# Reading a nanobody interface, mutant by mutant

A small serine on a helix of our target, a DUF4406 domain-containing protein, has bulky company: a tryptophan and an arginine from a nanobody both reach it. We are going to compare variants of that nanobody. The structures and binding effects are all model predictions, so experiments might tell a different story.

Here is the target: MIKLDPTKMYYLSHPCTSMGTMAENKNHEQECADDILGSQEGVSYRSRPWKNKIKLVRPLTLIPECMPGYEAMKRCMLILASCDAIVMCGDWKQSEGCKMELQAAKANGLEVLYYEQVVKD

And here is the starting binder: EVQLVESGGGLVQPGGSLRLSCAASGFTEDYAFMSWVRQAPGKGLEWIGRINSGGSTKYNPSLQSLVTISRDNSKNTLYLQMNSLRAEDTATYYCARLSFEMEKPKFYWGQGTTVTVSS

Computed backbone of the complex, before any changes:
């Protein structure tokens, strides 16, 4: 398991509308985030100071659903540029949005990580 | 109540320098991910750079030689130093903060401060 750095910001890339409803994808994205944080922070995560918490940026929860797709994408790209790494989650290979985020992450020099690398079995 | 307030904008001559401030209030985080973004009249948003919670900076490569981001944690204030300003740097400058204090991260955006570079 790769250990994440609490001073860095990690962009969680997960499909939004591919292979299911938005609600189903948001629930699965929530599970991925919980697995990552549970693996990295352990059972004491609620007692950790925020400076020691893993900074997981979750665009599916940061961007309002009512925002037009073009504006949402522009905001996501600005947030992605500020991150240190991207974590690819879910069925991302089948998602055009995730593939675009991965390509942008590489162009911005972000570390590329995959869900399986940052969670415990 | 949480707030981000940009200041220090105004009129400056080409070749001049300017330091913008972004005062944060109402946050319980001492160290945060903060960034600067600008929007020129009639154009889209342009990312300038950010400072992470550990103090490490990252910049837009096209602006890197002209800008410096710094932070004074005792004043909860983010700074943007801009040098060798040109007419194309005329824009509204915004600071943004990503907060992890809440159960879900939240993104905060200031009102902006306007910089005009003109003779």
């Amino acid at each position: 398991m790769i250990k994440l750095d609490p001073t860095k910001m990690y962009y969680l890339s997960h499909p939004c509308t591919s292979m299911g409803t938005m609600a189903e994808n948001k629930n699965h994205e929530q599970e991925c985030a919980d697995d990552i944080l549970g693996s990295q922070e352990g059972v004491s995560y609620r007692s950790r100071p925020w400076k020691n918490k893993i900074k997981l940026v979750r665009p599916l929860t940061l961007i309002p659903e009512c925002m037009p797709g073009y504006e949402a994408m522009k905001r996501c790209m600005l947030i992605l540029a500020s991150c240190d790494a991207i974590v690819m989650c879910g069925d991302w290979k089948q998602s055009e949005g995730c593939k675009m985020e991965l390509q942008a992450a590489k162009a911005n020099g972000l570390e590329v990580l995959y869900y399986e690398q940052v969670v415990k079995d | 109540e949480v707030q981000l307030v940009e200041s220090g904008g105004g009129l400056v001559q080409p070749g001049g320098s300017l330091r913008l401030s972004c005062a944060a209030s109402g946050f319980t985080e001492d160290y945060a991910f903060m960034s600067w973004v600008r929007q020129a009249p009639g154009k889209g948003l342009e990312w300038i750079g950010r400072i992470n919670s550990g103090g490490s900076t990252k910049y837009n490569p096209s602006l890197q030689s002209l800008v410096t981001i710094s932070r004074d944690n005792s004043k909860n204030t983010l700074y943007l130093q801009m040098n060798s300003l040109r007419a194309e740097d005329t824009a509204t400058y915004y600071c943004a903060r990503l907060s992890f204090e809440m159960e879900k991260p939240k993104f905060y955006w200031g009102q902006g401060t306007t910089v005009t570079v003109s003779s």

Numbering runs sequentially along each chain, without an antibody scheme. Our serine is target S82, with helical neighbors L78, I79 and A81. The target also offers a strand carrying K55 and V57, and loops carrying M9, W50, K53 and D84. The starting binder is our first running best.

## 1. R50N

Binder R50, in CDR2, rests against target S82, hydrogen-bonds to its backbone and forms a salt bridge with D84. We make it asparagine, and predicted affinity worsens sharply.

The mutant has no reliable docked position. Asparagine probably lacks both the reach and the charge for this job, so we keep arginine.

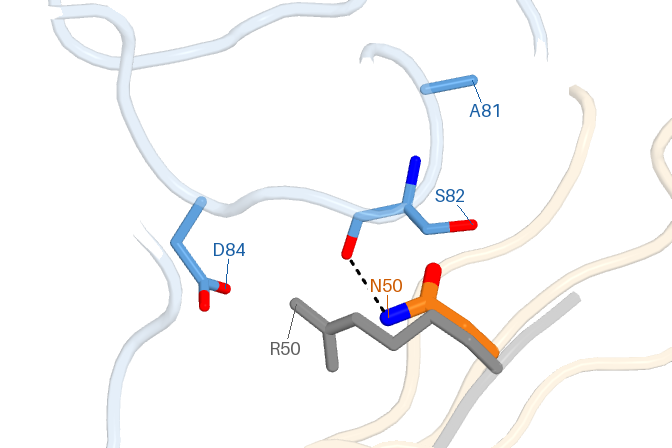
R50N beside target A81, S82 and D84, with the old side chain gray, the new one orange and target residues blue. The close-ups each come from a single predicted structure, whose polar contacts are dashed; a bond that most other predictions lack is treated as absent in the text.

## 2. P105I

In CDR3, binder P105 only grazes target L56 and L62. Isoleucine here makes the modelled binder stickier, and we carry it forward.

I105 settles against target W50, V57 and L62, while binder S35 gains a hydrogen bond to target S82. A larger hydrophobic side chain plausibly fills space that proline leaves open, though freeing the backbone may also help.

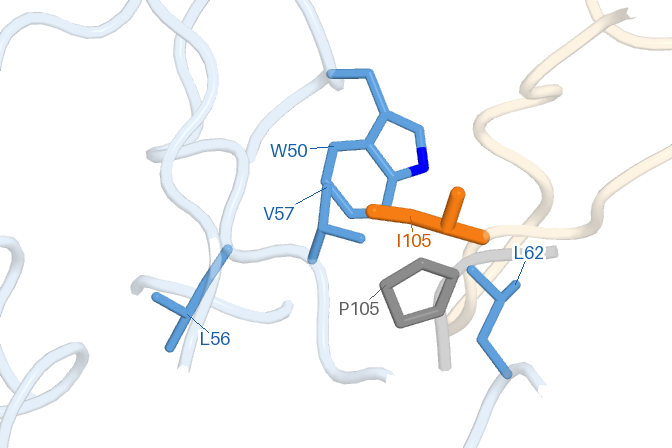
P105I with target W50, L56, V57 and L62.

## 3. F100Y

Binder F100, also in CDR3, lies against target W50 and K55, and its backbone hydrogen-bonds to W50. Changing it to tyrosine seems to help predicted binding, giving us a new running best.

Y100 loses that hydrogen bond but adds contact with target K53, and binder Y31 now hydrogen-bonds to the target's T7 backbone. Tyrosine may suit lysine neighbors because its ring can lie along their hydrocarbon stems while its hydroxyl tolerates polar surroundings.

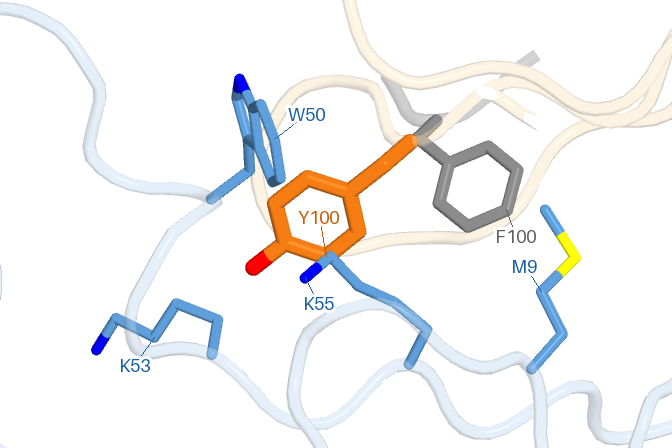
F100Y with target M9, W50, K53 and K55.

## 4. T57I

Binder T57, in CDR2, makes no lasting contact with the target. The isoleucine mutant is predicted to be affinity-reducing, so threonine stays.

I57 makes no lasting contact either, and the interface leaves this result unexplained.

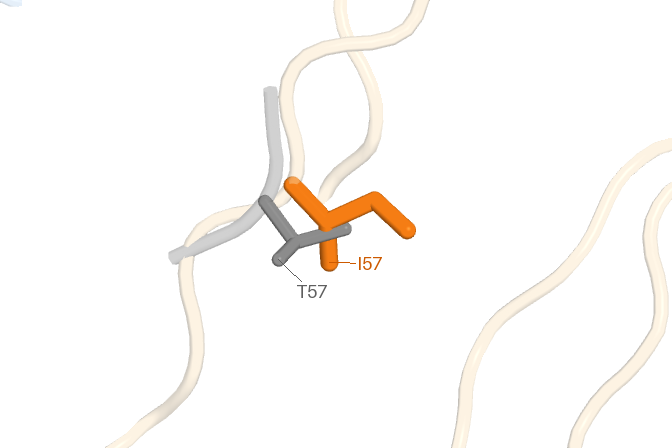
T57I, with no target residue near enough to draw.

## 5. K58Q + Y100T

Now we pair mutations. Binder K58, in CDR2, hydrogen-bonds to the backbone of target A81 and C83, while Y100 leans on target W50, K53 and K55. With glutamine and threonine in their places, the binder is expected to fall far short of the running best.

The binder shifts. Q58 only brushes target D84, and T100 touches and hydrogen-bonds to target W50 but misses the lysines. Either loss could matter, and this mutant cannot separate them.

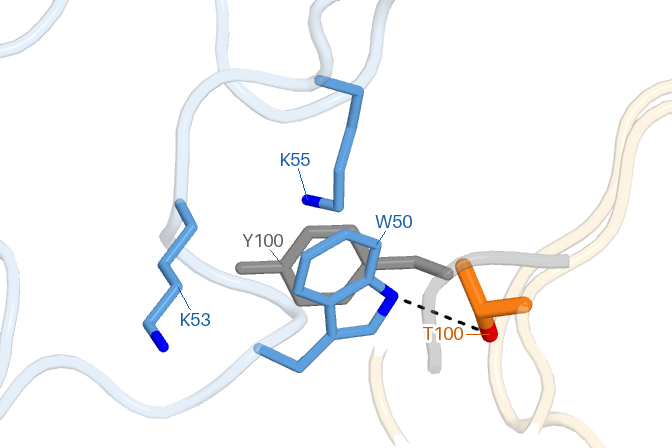
Y100T with target W50, K53 and K55.

## 6. Y100H

What if we change only Y100, trading its contacts with target W50, K53 and K55 for whatever histidine offers? Computed affinity drops steeply.

H100 retains only target W50, and binder Y31 loses its hydrogen bond to target T7. Being aromatic is apparently insufficient: the smaller, more polar ring may cover the lysines poorly.

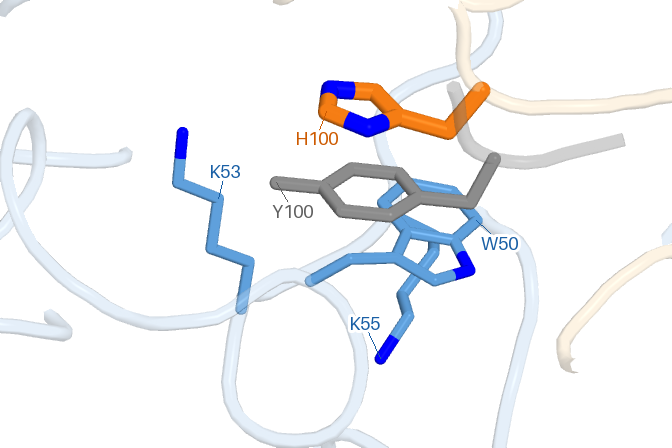
Y100H with target W50, K53 and K55.

## 7. F107T

Binder F107, in CDR3, sits against I79 on the target's helix. Threonine here renders the binder far less sticky in the prediction.

No dependable arrangement of the complex emerges, so we cannot read new contacts. A short, polar side chain presumably cannot cover isoleucine as a broad ring does.

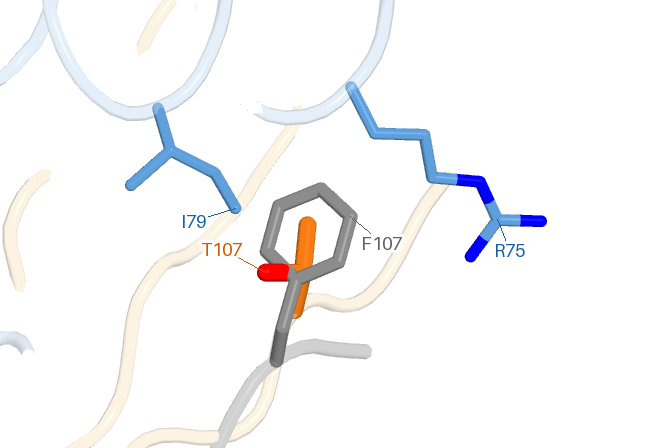
F107T with target R75 and I79.

## 8. Y100S

We return to Y100, lying across target W50, K53 and K55, and substitute serine. This appears to hurt modelled binding badly.

S100 touches only target W50, and binder Y31 loses contacts with target T7, M9 and W50. As with histidine, the cost seems to extend into CDR1, which the tyrosine may help position.

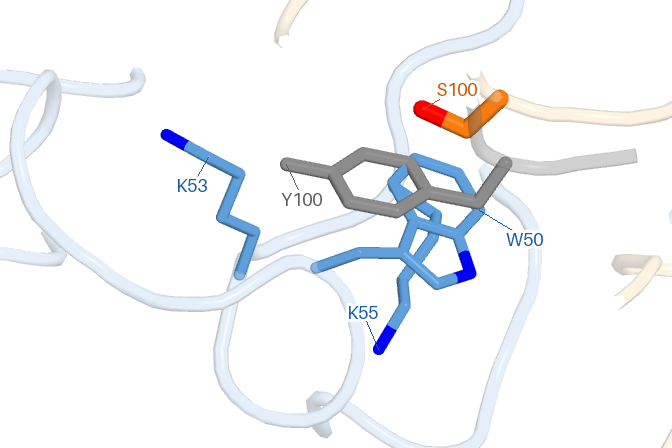
Y100S with target W50, K53 and K55.

## 9. Y100E

Glutamate puts a negative charge where Y100 meets target W50 and the positive K53 and K55. The prediction classes this mutant as strongly affinity-reducing.

E100 does form a salt bridge with target K53 and still touches W50, but the K55 contact disappears and the binder moves. A charge pair, probably exposed to water, seems a poor exchange for the ring's packing. Tyrosine stays.

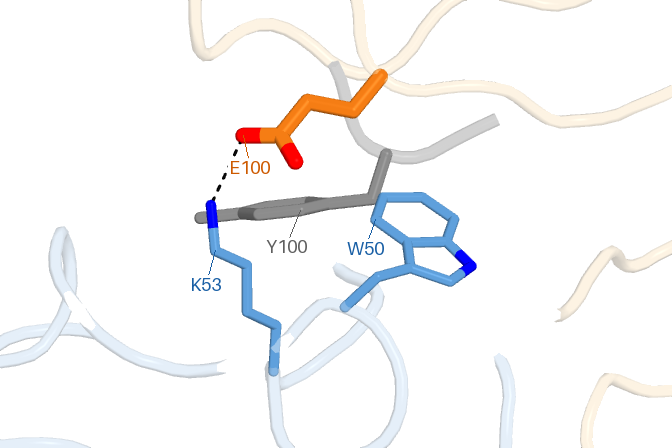
Y100E with target W50 and K53, the old binder overlaid on the new pose.

## 10. K58S

Here serine replaces K58, the binder's link to the backbone of target A81 and C83. The mutant is predicted to underperform the running best by a wide margin.

S58 has no stable partner, and the binder sits differently. Serine can donate a hydrogen bond, but it is probably too short to deliver one to those carbonyls.

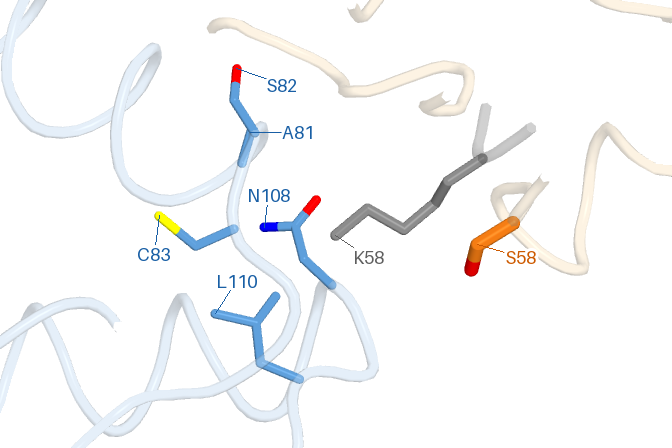
K58S with target A81, S82, C83, N108 and L110.

## 11. K58R + K106R

Two binder lysines become arginines: K58, bonded to target A81 and C83, and K106 in CDR3, which skims target L62. Predicted affinity is about maintained, and we keep the running best.

R58 preserves the backbone hydrogen bonds, and R106 remains at the margin. That fits the idea that position 58 needs a long, positively charged donor, which either residue supplies.

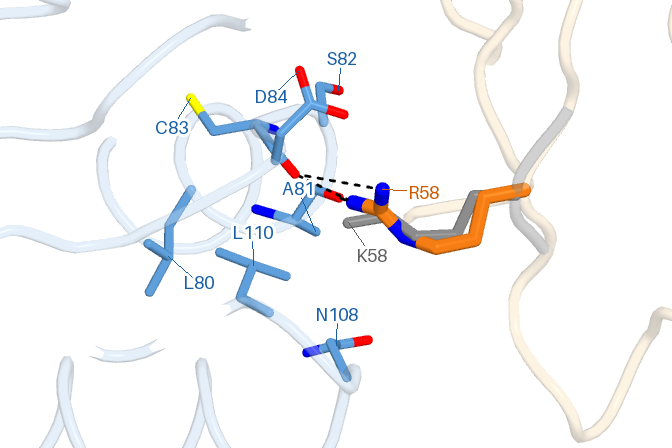
K58R with target A81, C83 and neighbors including D84 and N108.

## 12. K58A

Alanine trims binder K58 to a methyl group, removing the amine that meets target A81 and C83. The modelled binder becomes much less sticky.

A58 has no steady hold on the target, and binder W47 and R50 both lose their hydrogen bonds to target S82. The lysine may therefore brace the wider network around our serine.

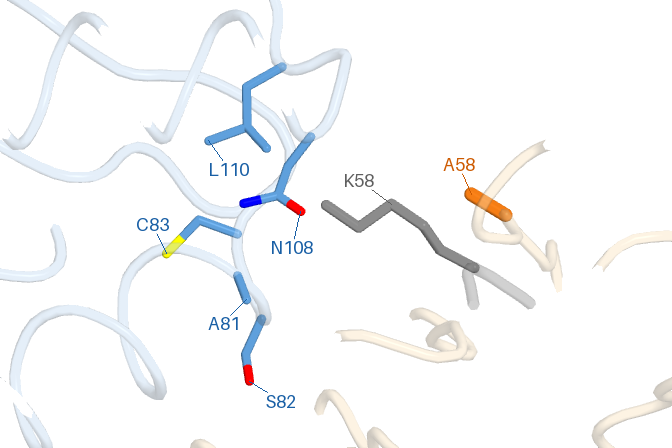
K58A with target A81, S82, C83, N108 and L110.

## 13. I105W

In the running best, I105 touches target M9, K55 and V57. Enlarging it to tryptophan looks roughly neutral for predicted binding, so isoleucine stays.

W105 spreads over target W50, K55, L56, V57 and L62, and hydrogen-bonds to the L56 backbone. Meanwhile, binder Y31 loses contacts with target T7, M9 and W50. The gains and losses may cancel, a reason to look beyond the mutated residue.

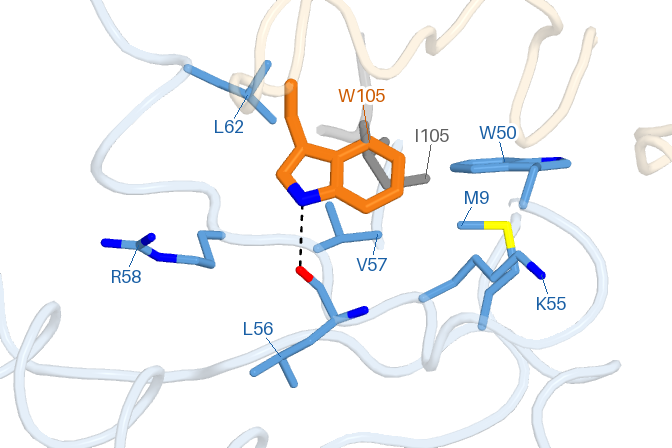
I105W with target M9, W50, K55, L56, V57 and L62.

## 14. F33V

Binder F33, in CDR1, rests on target M9 and D84. The valine mutant comes out approximately affinity-neutral in the computation, and we retain phenylalanine.

V33 keeps target M9 but gives up D84, and binder R50 loses its hydrogen bond to target S82. The full ring appears dispensable in this setting.

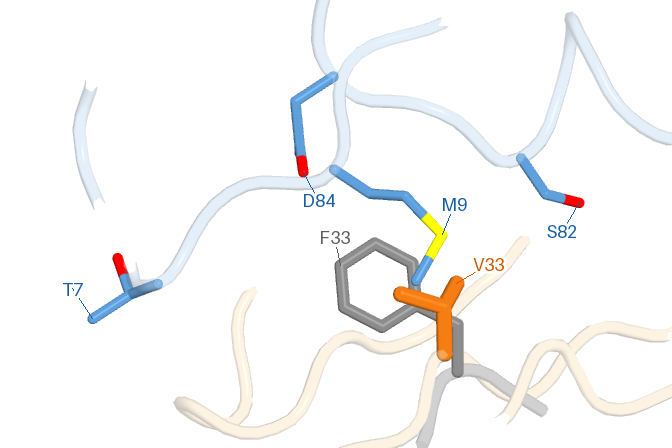
F33V with target T7, M9, S82 and D84.

## 15. Y31F + F107Y

One ring loses a hydroxyl and another gains one. Binder Y31, in CDR1, touches target T7, M9, W50 and K55 and hydrogen-bonds to the T7 backbone, while binder F107 covers target I79. This mutant is predicted to outbind the running best, and both mutations go forward.

F31 keeps target T7, M9 and K55, without the hydrogen bond or W50, and Y107 still covers I79. These contacts do not explain the gain, and we cannot credit either mutation alone.

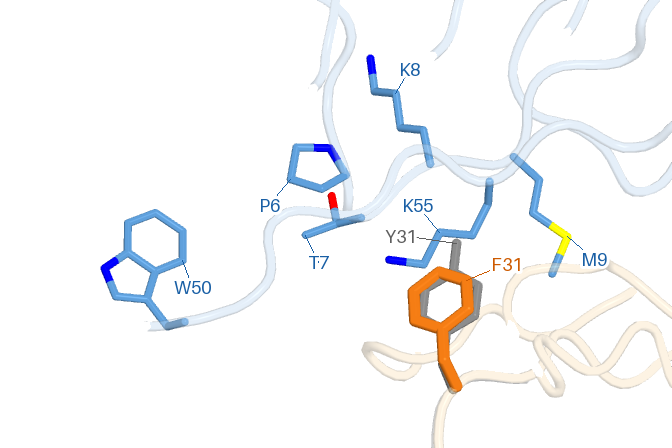
Y31F with target P6, T7, K8, M9, W50 and K55.

## 16. F33L

Binder F33 now contacts target K8, M9 and D84. We substitute leucine, and predicted affinity worsens, so F33 remains.

L33 touches target M9 and S82, and binder E103 loses its salt bridge to target K53. Size alone is an unlikely explanation, since the smaller valine is tolerated. Leucine's shape may matter, or the changed neighbor at binder position 31.

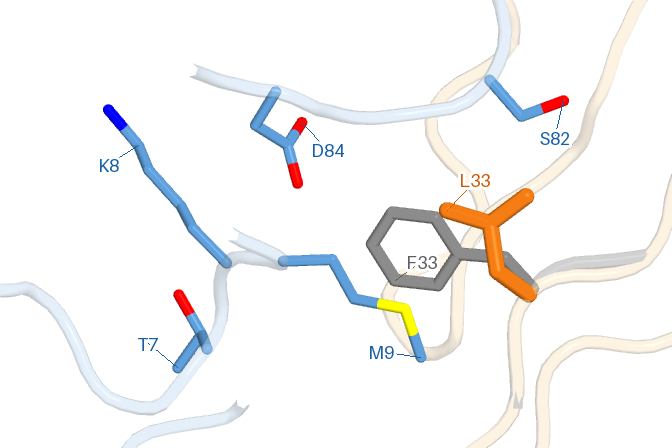
F33L with target T7, K8, M9, S82 and D84.

## 17. R50Q + I105L

Glutamine replaces binder R50, the partner of target S82 and D84, and leucine replaces I105, which meets target M9, K55 and V57. Together they leave the modelled binder far less sticky, and neither is kept.

The binder cannot be placed with confidence. Given R50N, losing arginine is the likelier cause, but we have no view of I105L alone.

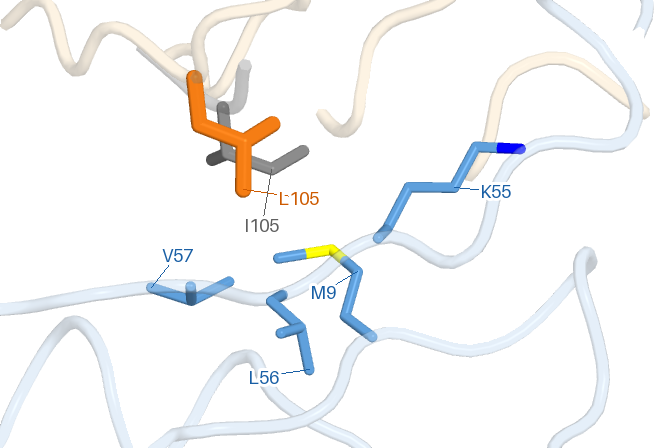
I105L with target M9, K55, L56 and V57.

## What this target wants

The best design overall is mutant 15, which carries Y31F + F100Y + P105I + F107Y and is predicted to bind far better than the start.

Here is its sequence: EVQLVESGGGLVQPGGSLRLSCAASGFTEDFAFMSWVRQAPGKGLEWIGRINSGGSTKYNPSLQSLVTISRDNSKNTLYLQMNSLRAEDTATYYCARLSYEMEKIKYYWGQGTTVTVSS

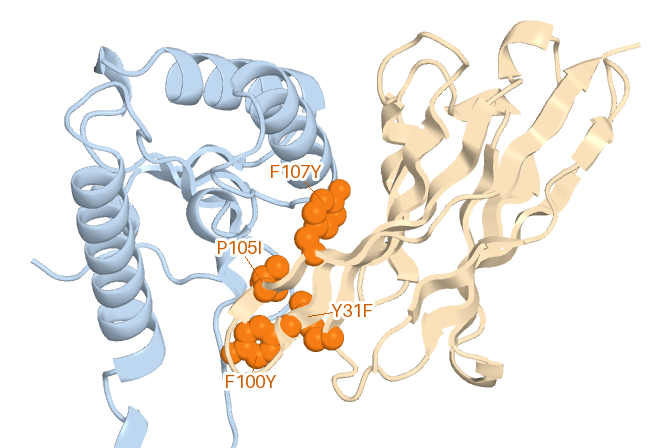
The whole final complex, with the target pale blue, the binder pale orange and side chains that differ from the start as orange spheres.

Around our serine, the predictions favor long, positive hydrogen-bond donors: binder R50 for target S82 and D84, and lysine or arginine at binder position 58 for the backbone of target A81 and C83. The binder's framework residues V37, L45, W47 and W109 gather on target L78, although no mutant tests them.

In CDR3, the predictions favor tyrosine at 100 against target K53 and K55, a substantial hydrophobic residue at 105 over target V57, and an aromatic ring at 107 on target I79. In CDR1, F31 and F33 cover target M9, with F31 favored in combination with Y107.

They argue against short or neutral replacements at binder positions 50 and 58, smaller polar or acidic residues at 100, threonine at 107, leucine at 33 and isoleucine at 57. And they suggest judging any new contact by what the rest of the interface gives up to make it.